The target is Stage 0 sporulation protein A homolog from Clostridia, possibly just one domain of it.

Target sequence: MENPEQNAPLVLIVEDNPANMRLVCDLLHVHGFRILRAFNALEALKIIRHNPPDLILIDISLKGMDGLSLVKLLKTNPATKNIPIIALTAHAMKQTEEDAYAAGCQGFIVKPINTRSFPSQLREFLSGKHSK

Starting minibinder sequence: SREELVAEAEEDLEELGWFIGHGKKDILRLIKKGGRKAKRKARSLIRVIRKFSKVAADVLENVANN

All structures and outcomes here come from computational prediction, and none has been tested in the laboratory.

What does V55M do in the binder's second helix? It is predicted to be neutral. Neither valine nor the longer methionine keeps a steady contact with the target. Elsewhere, binder W18 loses touch with target A79, at no apparent cost. The starting sequence remains the working design.

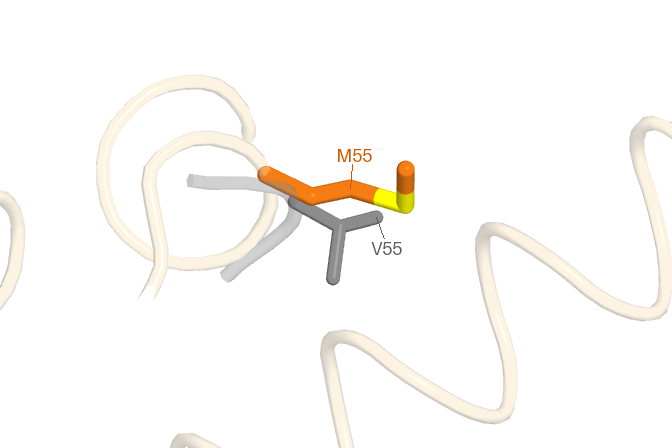
V55M, with the old side chain in gray and the new one in orange; target residues are blue in close-ups, but none is near enough to appear here. These views use one predicted model apiece and draw its polar contacts as dashes; some don't hold up in repeat predictions, and the text doesn't count them.

How does the binder respond to F52I, in the same helix? The mutant is predicted to bind more weakly. The phenylalanine rests against target A41, L45, S69, L70 and L73, a mostly nonpolar patch, whereas isoleucine reaches only L42 and L73. Binder E15 picks up target L45, and binder W18 loses target A79. Isoleucine is hydrophobic too, but is probably too small to cover the same surface as the ring. F52 stays.

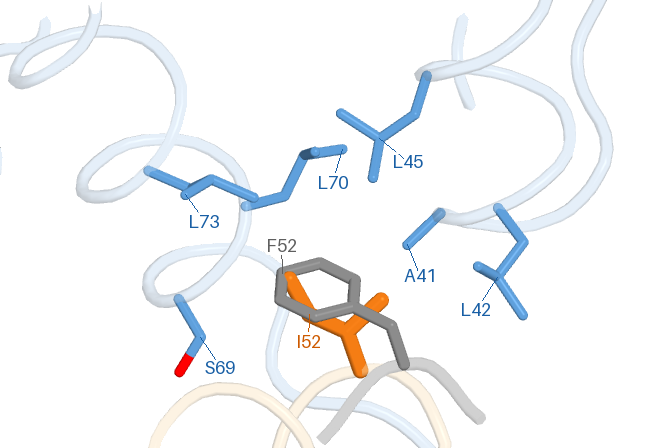
F52I with target A41, L42, L45, S69, L70 and L73.

What happens with E11W+W18D, both in the binder's first helix? The predicted effect is strongly negative, and the pair is dropped. In the working design, E11 forms a salt bridge with target K46, while W18 lies against target R49 and A79. The mutant cannot be placed on the target with any confidence, so there are no new contacts to interpret, and this result alone cannot divide the blame.

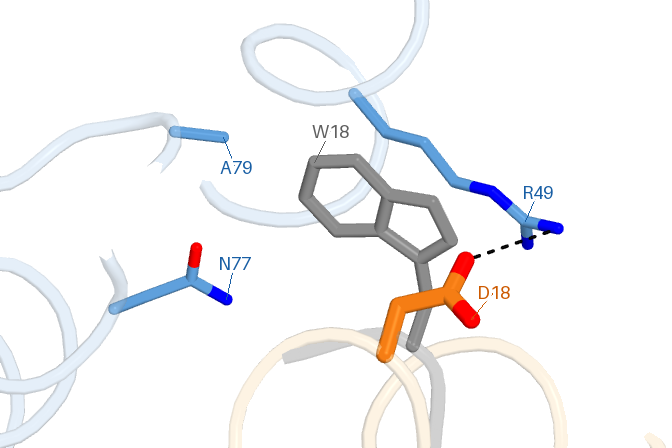
The W18D mutation of E11W+W18D, with target R49, N77 and A79.

And W18D by itself? It comes out behind in the prediction, though by less than the pair did. The aspartate still touches target R49 and forms a salt bridge with it, but the contact with target A79 disappears, as does the bridge from binder E11 to target K46. A new charge pair seems a poor trade for tryptophan's broad ring, so W18 is retained. The comparison also suggests that E11W added to the pair's damage.

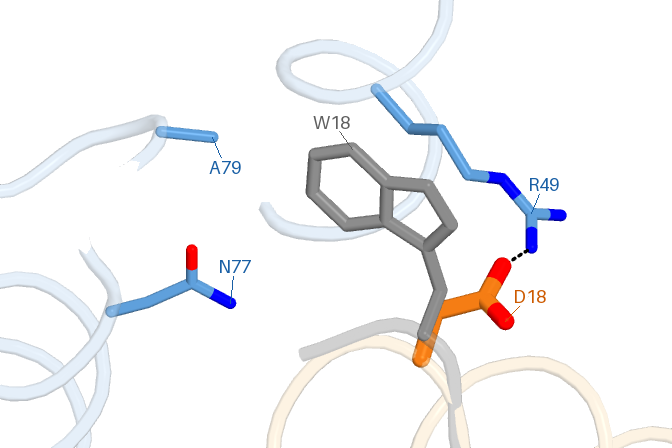
W18D alone, with target R49, N77 and A79.

How does E15T fare, in the binder's first helix? It is predicted to be beneficial. The glutamate touched target K46 and formed a salt bridge with target R49. Threonine gives up that bridge, keeps K46 and adds target L45. A compact side chain with a methyl group may suit the edge of this nonpolar patch better than a long charged one, particularly as binder E14 already pairs with R49. The E15T mutant becomes the working design.

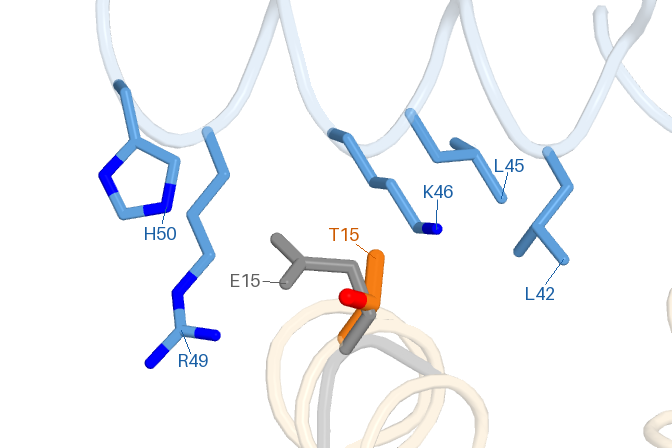
E15T with target L42, L45, K46, R49 and H50.

What comes of D12E+W18D in the first helix of this new binder? The mutant is predicted to bind more weakly and is set aside. At position 12, the longer glutamate keeps the aspartate's contact with target L42 but loses its salt bridge to target K46. At position 18, aspartate replaces the ring's packing on target R49 and A79 with a salt bridge to R49 and a backbone hydrogen bond to target N77. Binder T15 also gains a hydrogen bond to R49. These polar gains again appear not to make up for the tryptophan, although the share due to D12E is unknown.

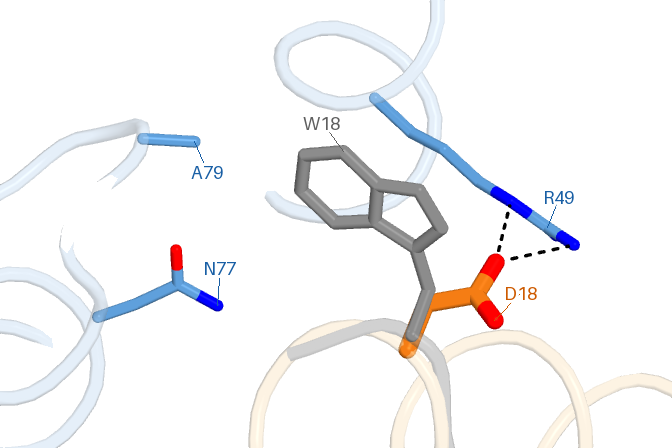
The W18D mutation of D12E+W18D, with target R49, N77 and A79.

What about K39R, in the binder's second helix? The prediction is essentially unchanged. One positive side chain replaces another, and neither has a lasting contact with the target. The working design keeps K39.

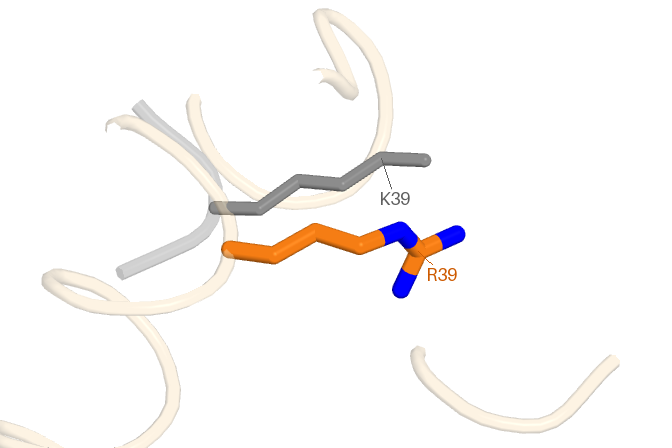
K39R, with no target residue close enough to draw.

What does V55M do now that the binder carries T15? Once more it is predicted to be neutral. With either side chain, this second-helix position makes no stable contact with the target, so the extra length seems to offer nothing. Valine stays.

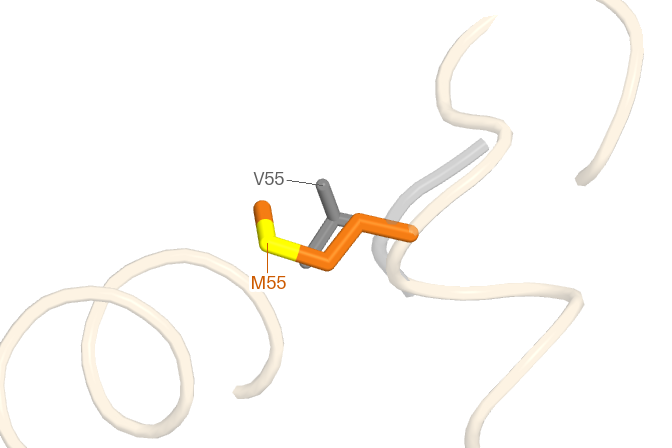
V55M, shown without target residues because none lies near enough.

How does the binder take D12N+E14R, in its first helix? The mutant comes out level with the working design in the prediction and is not adopted. Asparagine at 12 still rests on target L42, and a hydrogen bond to target K46 stands in for the salt bridge. Arginine at 14 loses the glutamate's bridge to target R49 and only grazes that residue, as might be expected of like charges. Neither bridge appears essential here, though the mutations could be offsetting each other.

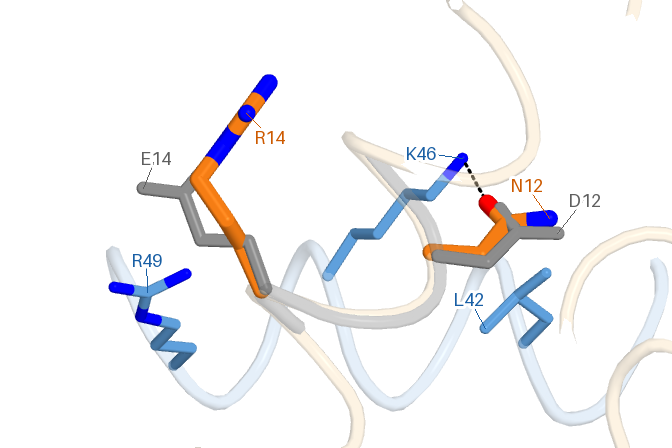
D12N+E14R with target L42, K46 and R49.

What is the effect of E14Y at the same binder position? It is predicted to be deleterious, so E14 stays. The tyrosine lies against target R49 in place of the salt bridge. Losing the bridge is unlikely to be the whole reason, because the mutant containing E14R lost it too and held level. The contacts leave the difference unexplained.

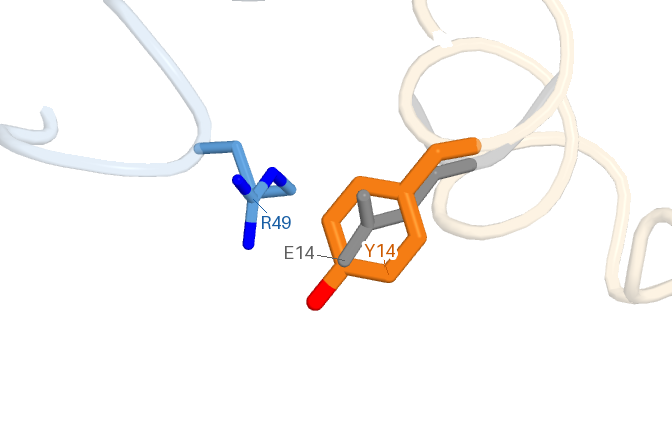
E14Y with target R49.

What happens with G23A+S44D, one mutation in each binder helix? The predicted effect is strongly positive. Neither original residue had a steady hold on the target. Now A23 touches target T76, while D44 lies against target K72 and forms a salt bridge with it. Alanine offers a methyl group and generally favors a helix more than glycine does, and aspartate complements the lysine's charge. Either could contribute, and this mutant does not separate them.

Contacts also shift along the binder's first helix. E8 forms a salt bridge with target K46, E11 leaves K46 to hydrogen-bond with target H50, E14 adds packing against target R49, and F19 loses target I48. Both mutations join E15T in the working design.

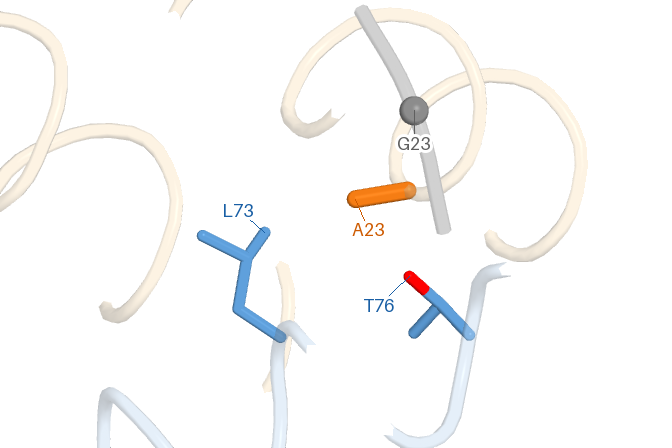
The G23A mutation of G23A+S44D, with target L73 and T76 and the old binder laid onto the new pose.

How does K37E, a charge reversal in the binder's second helix, turn out? It is predicted to be neutral. Neither lysine nor glutamate engages the target steadily from here. The bridge from binder E8 to target K46 disappears without evident penalty, which suggests that it matters little. K37 is kept.

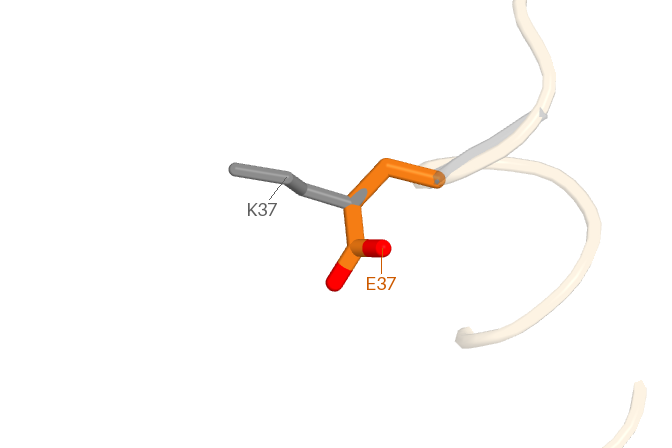
K37E, with no target residue within drawing range.

What does V48Y do, farther along that binder helix? The mutant is predicted to bind much more weakly. Valine sits against target S69, K72 and L73, whereas the far larger tyrosine only brushes L73. The ring probably cannot fit the space and displaces the binder. Consistent with that, binder E11 returns from target H50 to K46, binder T15 meets target L42, binder E8 loses its bridge to K46, and binder E14 stops packing on target R49. The working design keeps V48.

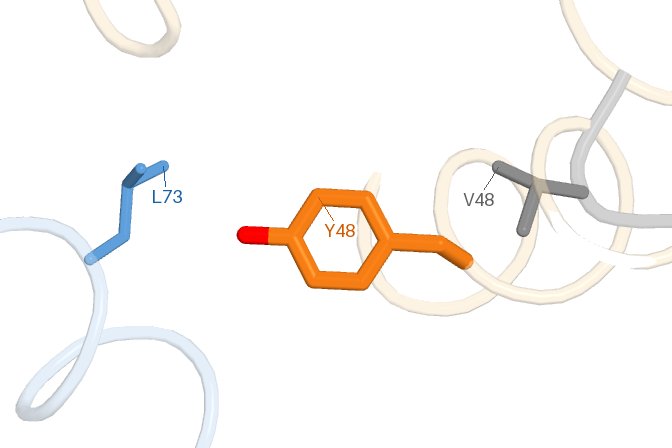
V48Y with target L73, the old binder superimposed on the new pose.

What about W18M+F52I, which changes an aromatic residue in each binder helix? It falls behind in the prediction and is not carried forward. W18 covered target R49, N77 and A79, but methionine keeps only R49. F52 covered target A41, L45, M65, S69, L70 and L73, but isoleucine keeps only M65 and L73. Binder F19 also loses target R49 and T80, and at target K46, binder D12 gains packing while binder E8 loses its bridge. Reduced coverage is a likely cause. F52I was unfavorable alone earlier, so the cost of W18M itself is uncertain.

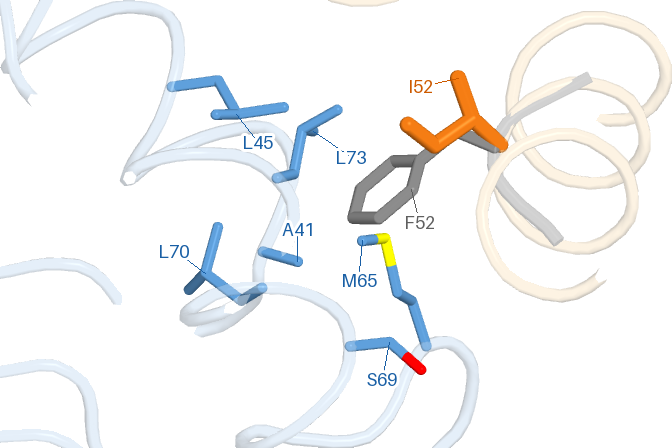
The F52I mutation of W18M+F52I, with target A41, L45, M65, S69, L70 and L73.

How do the neighboring mutations E14Q+T15Q affect the binder's first helix? They are predicted to be severely deleterious. E14 lay against target R49 and formed a salt bridge with it, while glutamine there has no steady contact. T15 touched target L45, K46 and R49 and hydrogen-bonded to R49, while its replacement retains only K46. Binder E8, E11 and F19 also lose contacts with target K46, H50 and N77, respectively. Releasing R49 from both positions at once may explain the drop, and a long side chain at 15 may fit poorly, but neither mutation is tested alone. E14 and T15 remain.

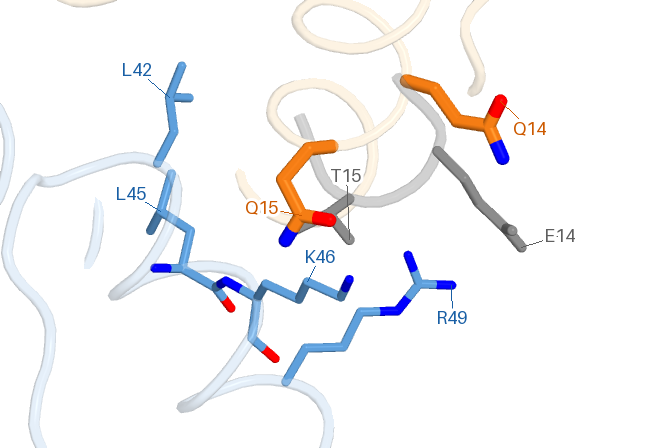
E14Q+T15Q with target L42, L45, K46 and R49.

What follows from D44Q, in the binder's second helix? The mutant comes out far behind in the prediction. Aspartate both touched target K72 and paired with its charge, whereas the longer, uncharged glutamine makes no lasting contact, like the original serine. This single mutation points to D44 as an important part of the earlier gain from G23A+S44D, though it does not show what A23 adds. D44 stays.

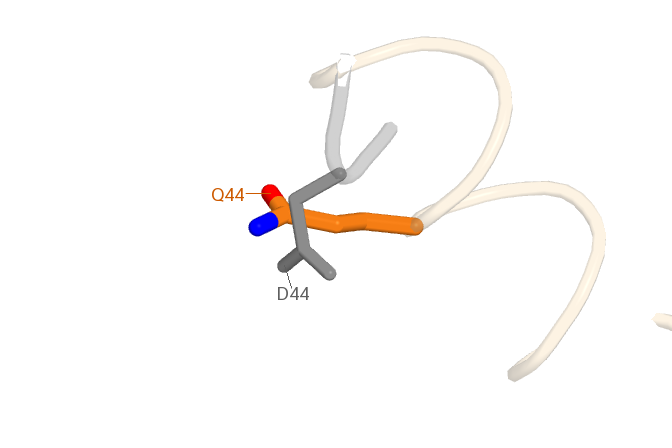
D44Q with the old binder laid onto the new pose and no target residue near enough to draw.

Where does R47K, also in the second helix, leave the binder? Its predicted effect is negligible. The positive charge is preserved, and neither side chain holds a contact with the target. The working design retains R47.

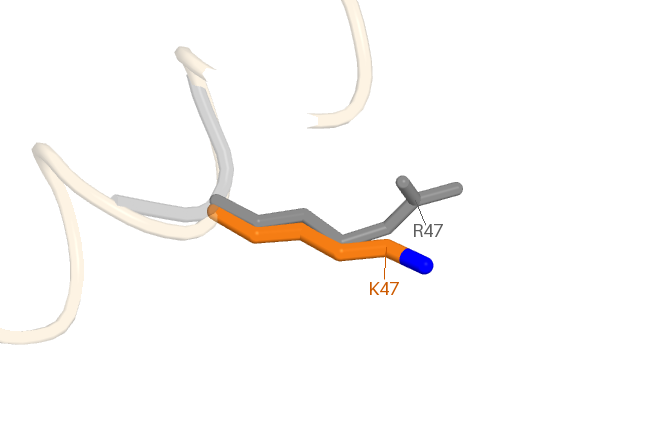
R47K, with no target residue close enough to be shown.

What does F19Y do in the binder's first helix? It is predicted to bind about as tightly as the working design. The ring still lies against target L45, R49, L73, L74 and N77, though no longer T80, and tyrosine adds hydrogen bonds to the backbone of target L45 and R49. Meanwhile, binder E8 loses its bridge to target K46, binder E11 its hydrogen bond to target H50, and binder E14 its packing on R49. Gains and losses may simply cancel. F19 is kept.

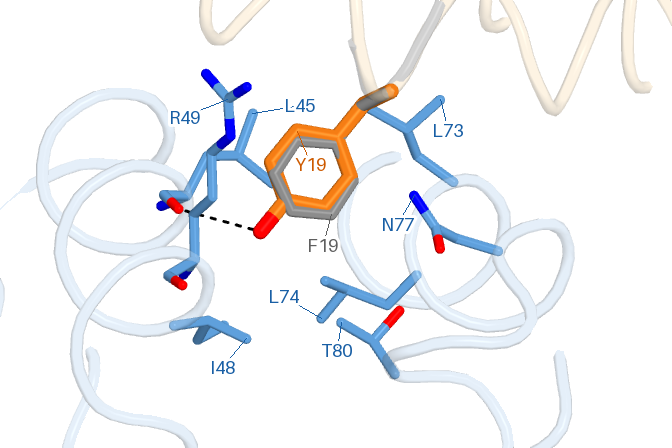
F19Y with target L45, I48, R49, L73, L74, N77 and T80.

The best design overall carries E15T+G23A+S44D. It comes out far ahead of the starting binder in the prediction, and its interface is modelled with confidence.

Final sequence: SREELVAEAEEDLETLGWFIGHAKKDILRLIKKGGRKAKRKARDLIRVIRKFSKVAADVLENVANN

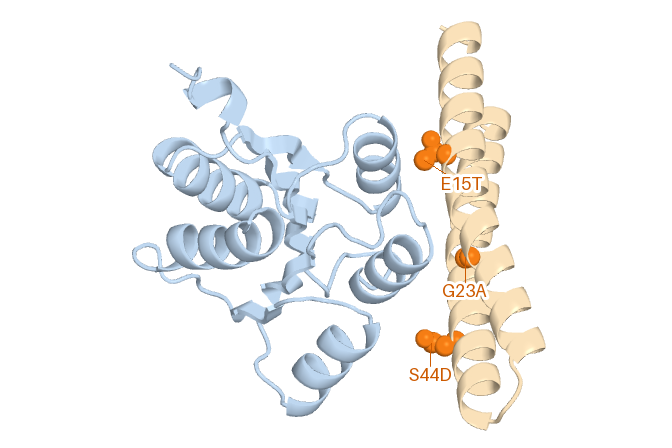
The whole final complex, with the target in pale blue, the binder in pale orange and the side chains that differ from the start as orange spheres.

So what does this target want from a binder? The predictions favor aromatic rings over its largely nonpolar surface. Binder F52 covers the patch around target A41, L45, M65, L70 and L73, binder F19 lies by target L45, L73 and L74, and binder W18 spans target R49, N77 and A79. Tyrosine is tolerated at 19, but every mutant that removes the ring at 18 or 52 falls behind.

Beside those rings, compact side chains are favored: binder T15 against target L45, K46 and R49, and binder V48 against target S69, K72 and L73. Binder A23 touches target T76, though its separate value is untested. Among the charge pairs, binder D44 with target K72 has the clearest support. Binder D12 and E14 pair with target K46 and R49, but those bridges appear more replaceable.

The predictions argue against a bulky ring at binder position 48, tyrosine at 14, glutamine at 44 or at 14 and 15 together, and trading W18 for a salt bridge. The substitutions tried at binder positions 37, 39, 47 and 55 bring no predicted gain.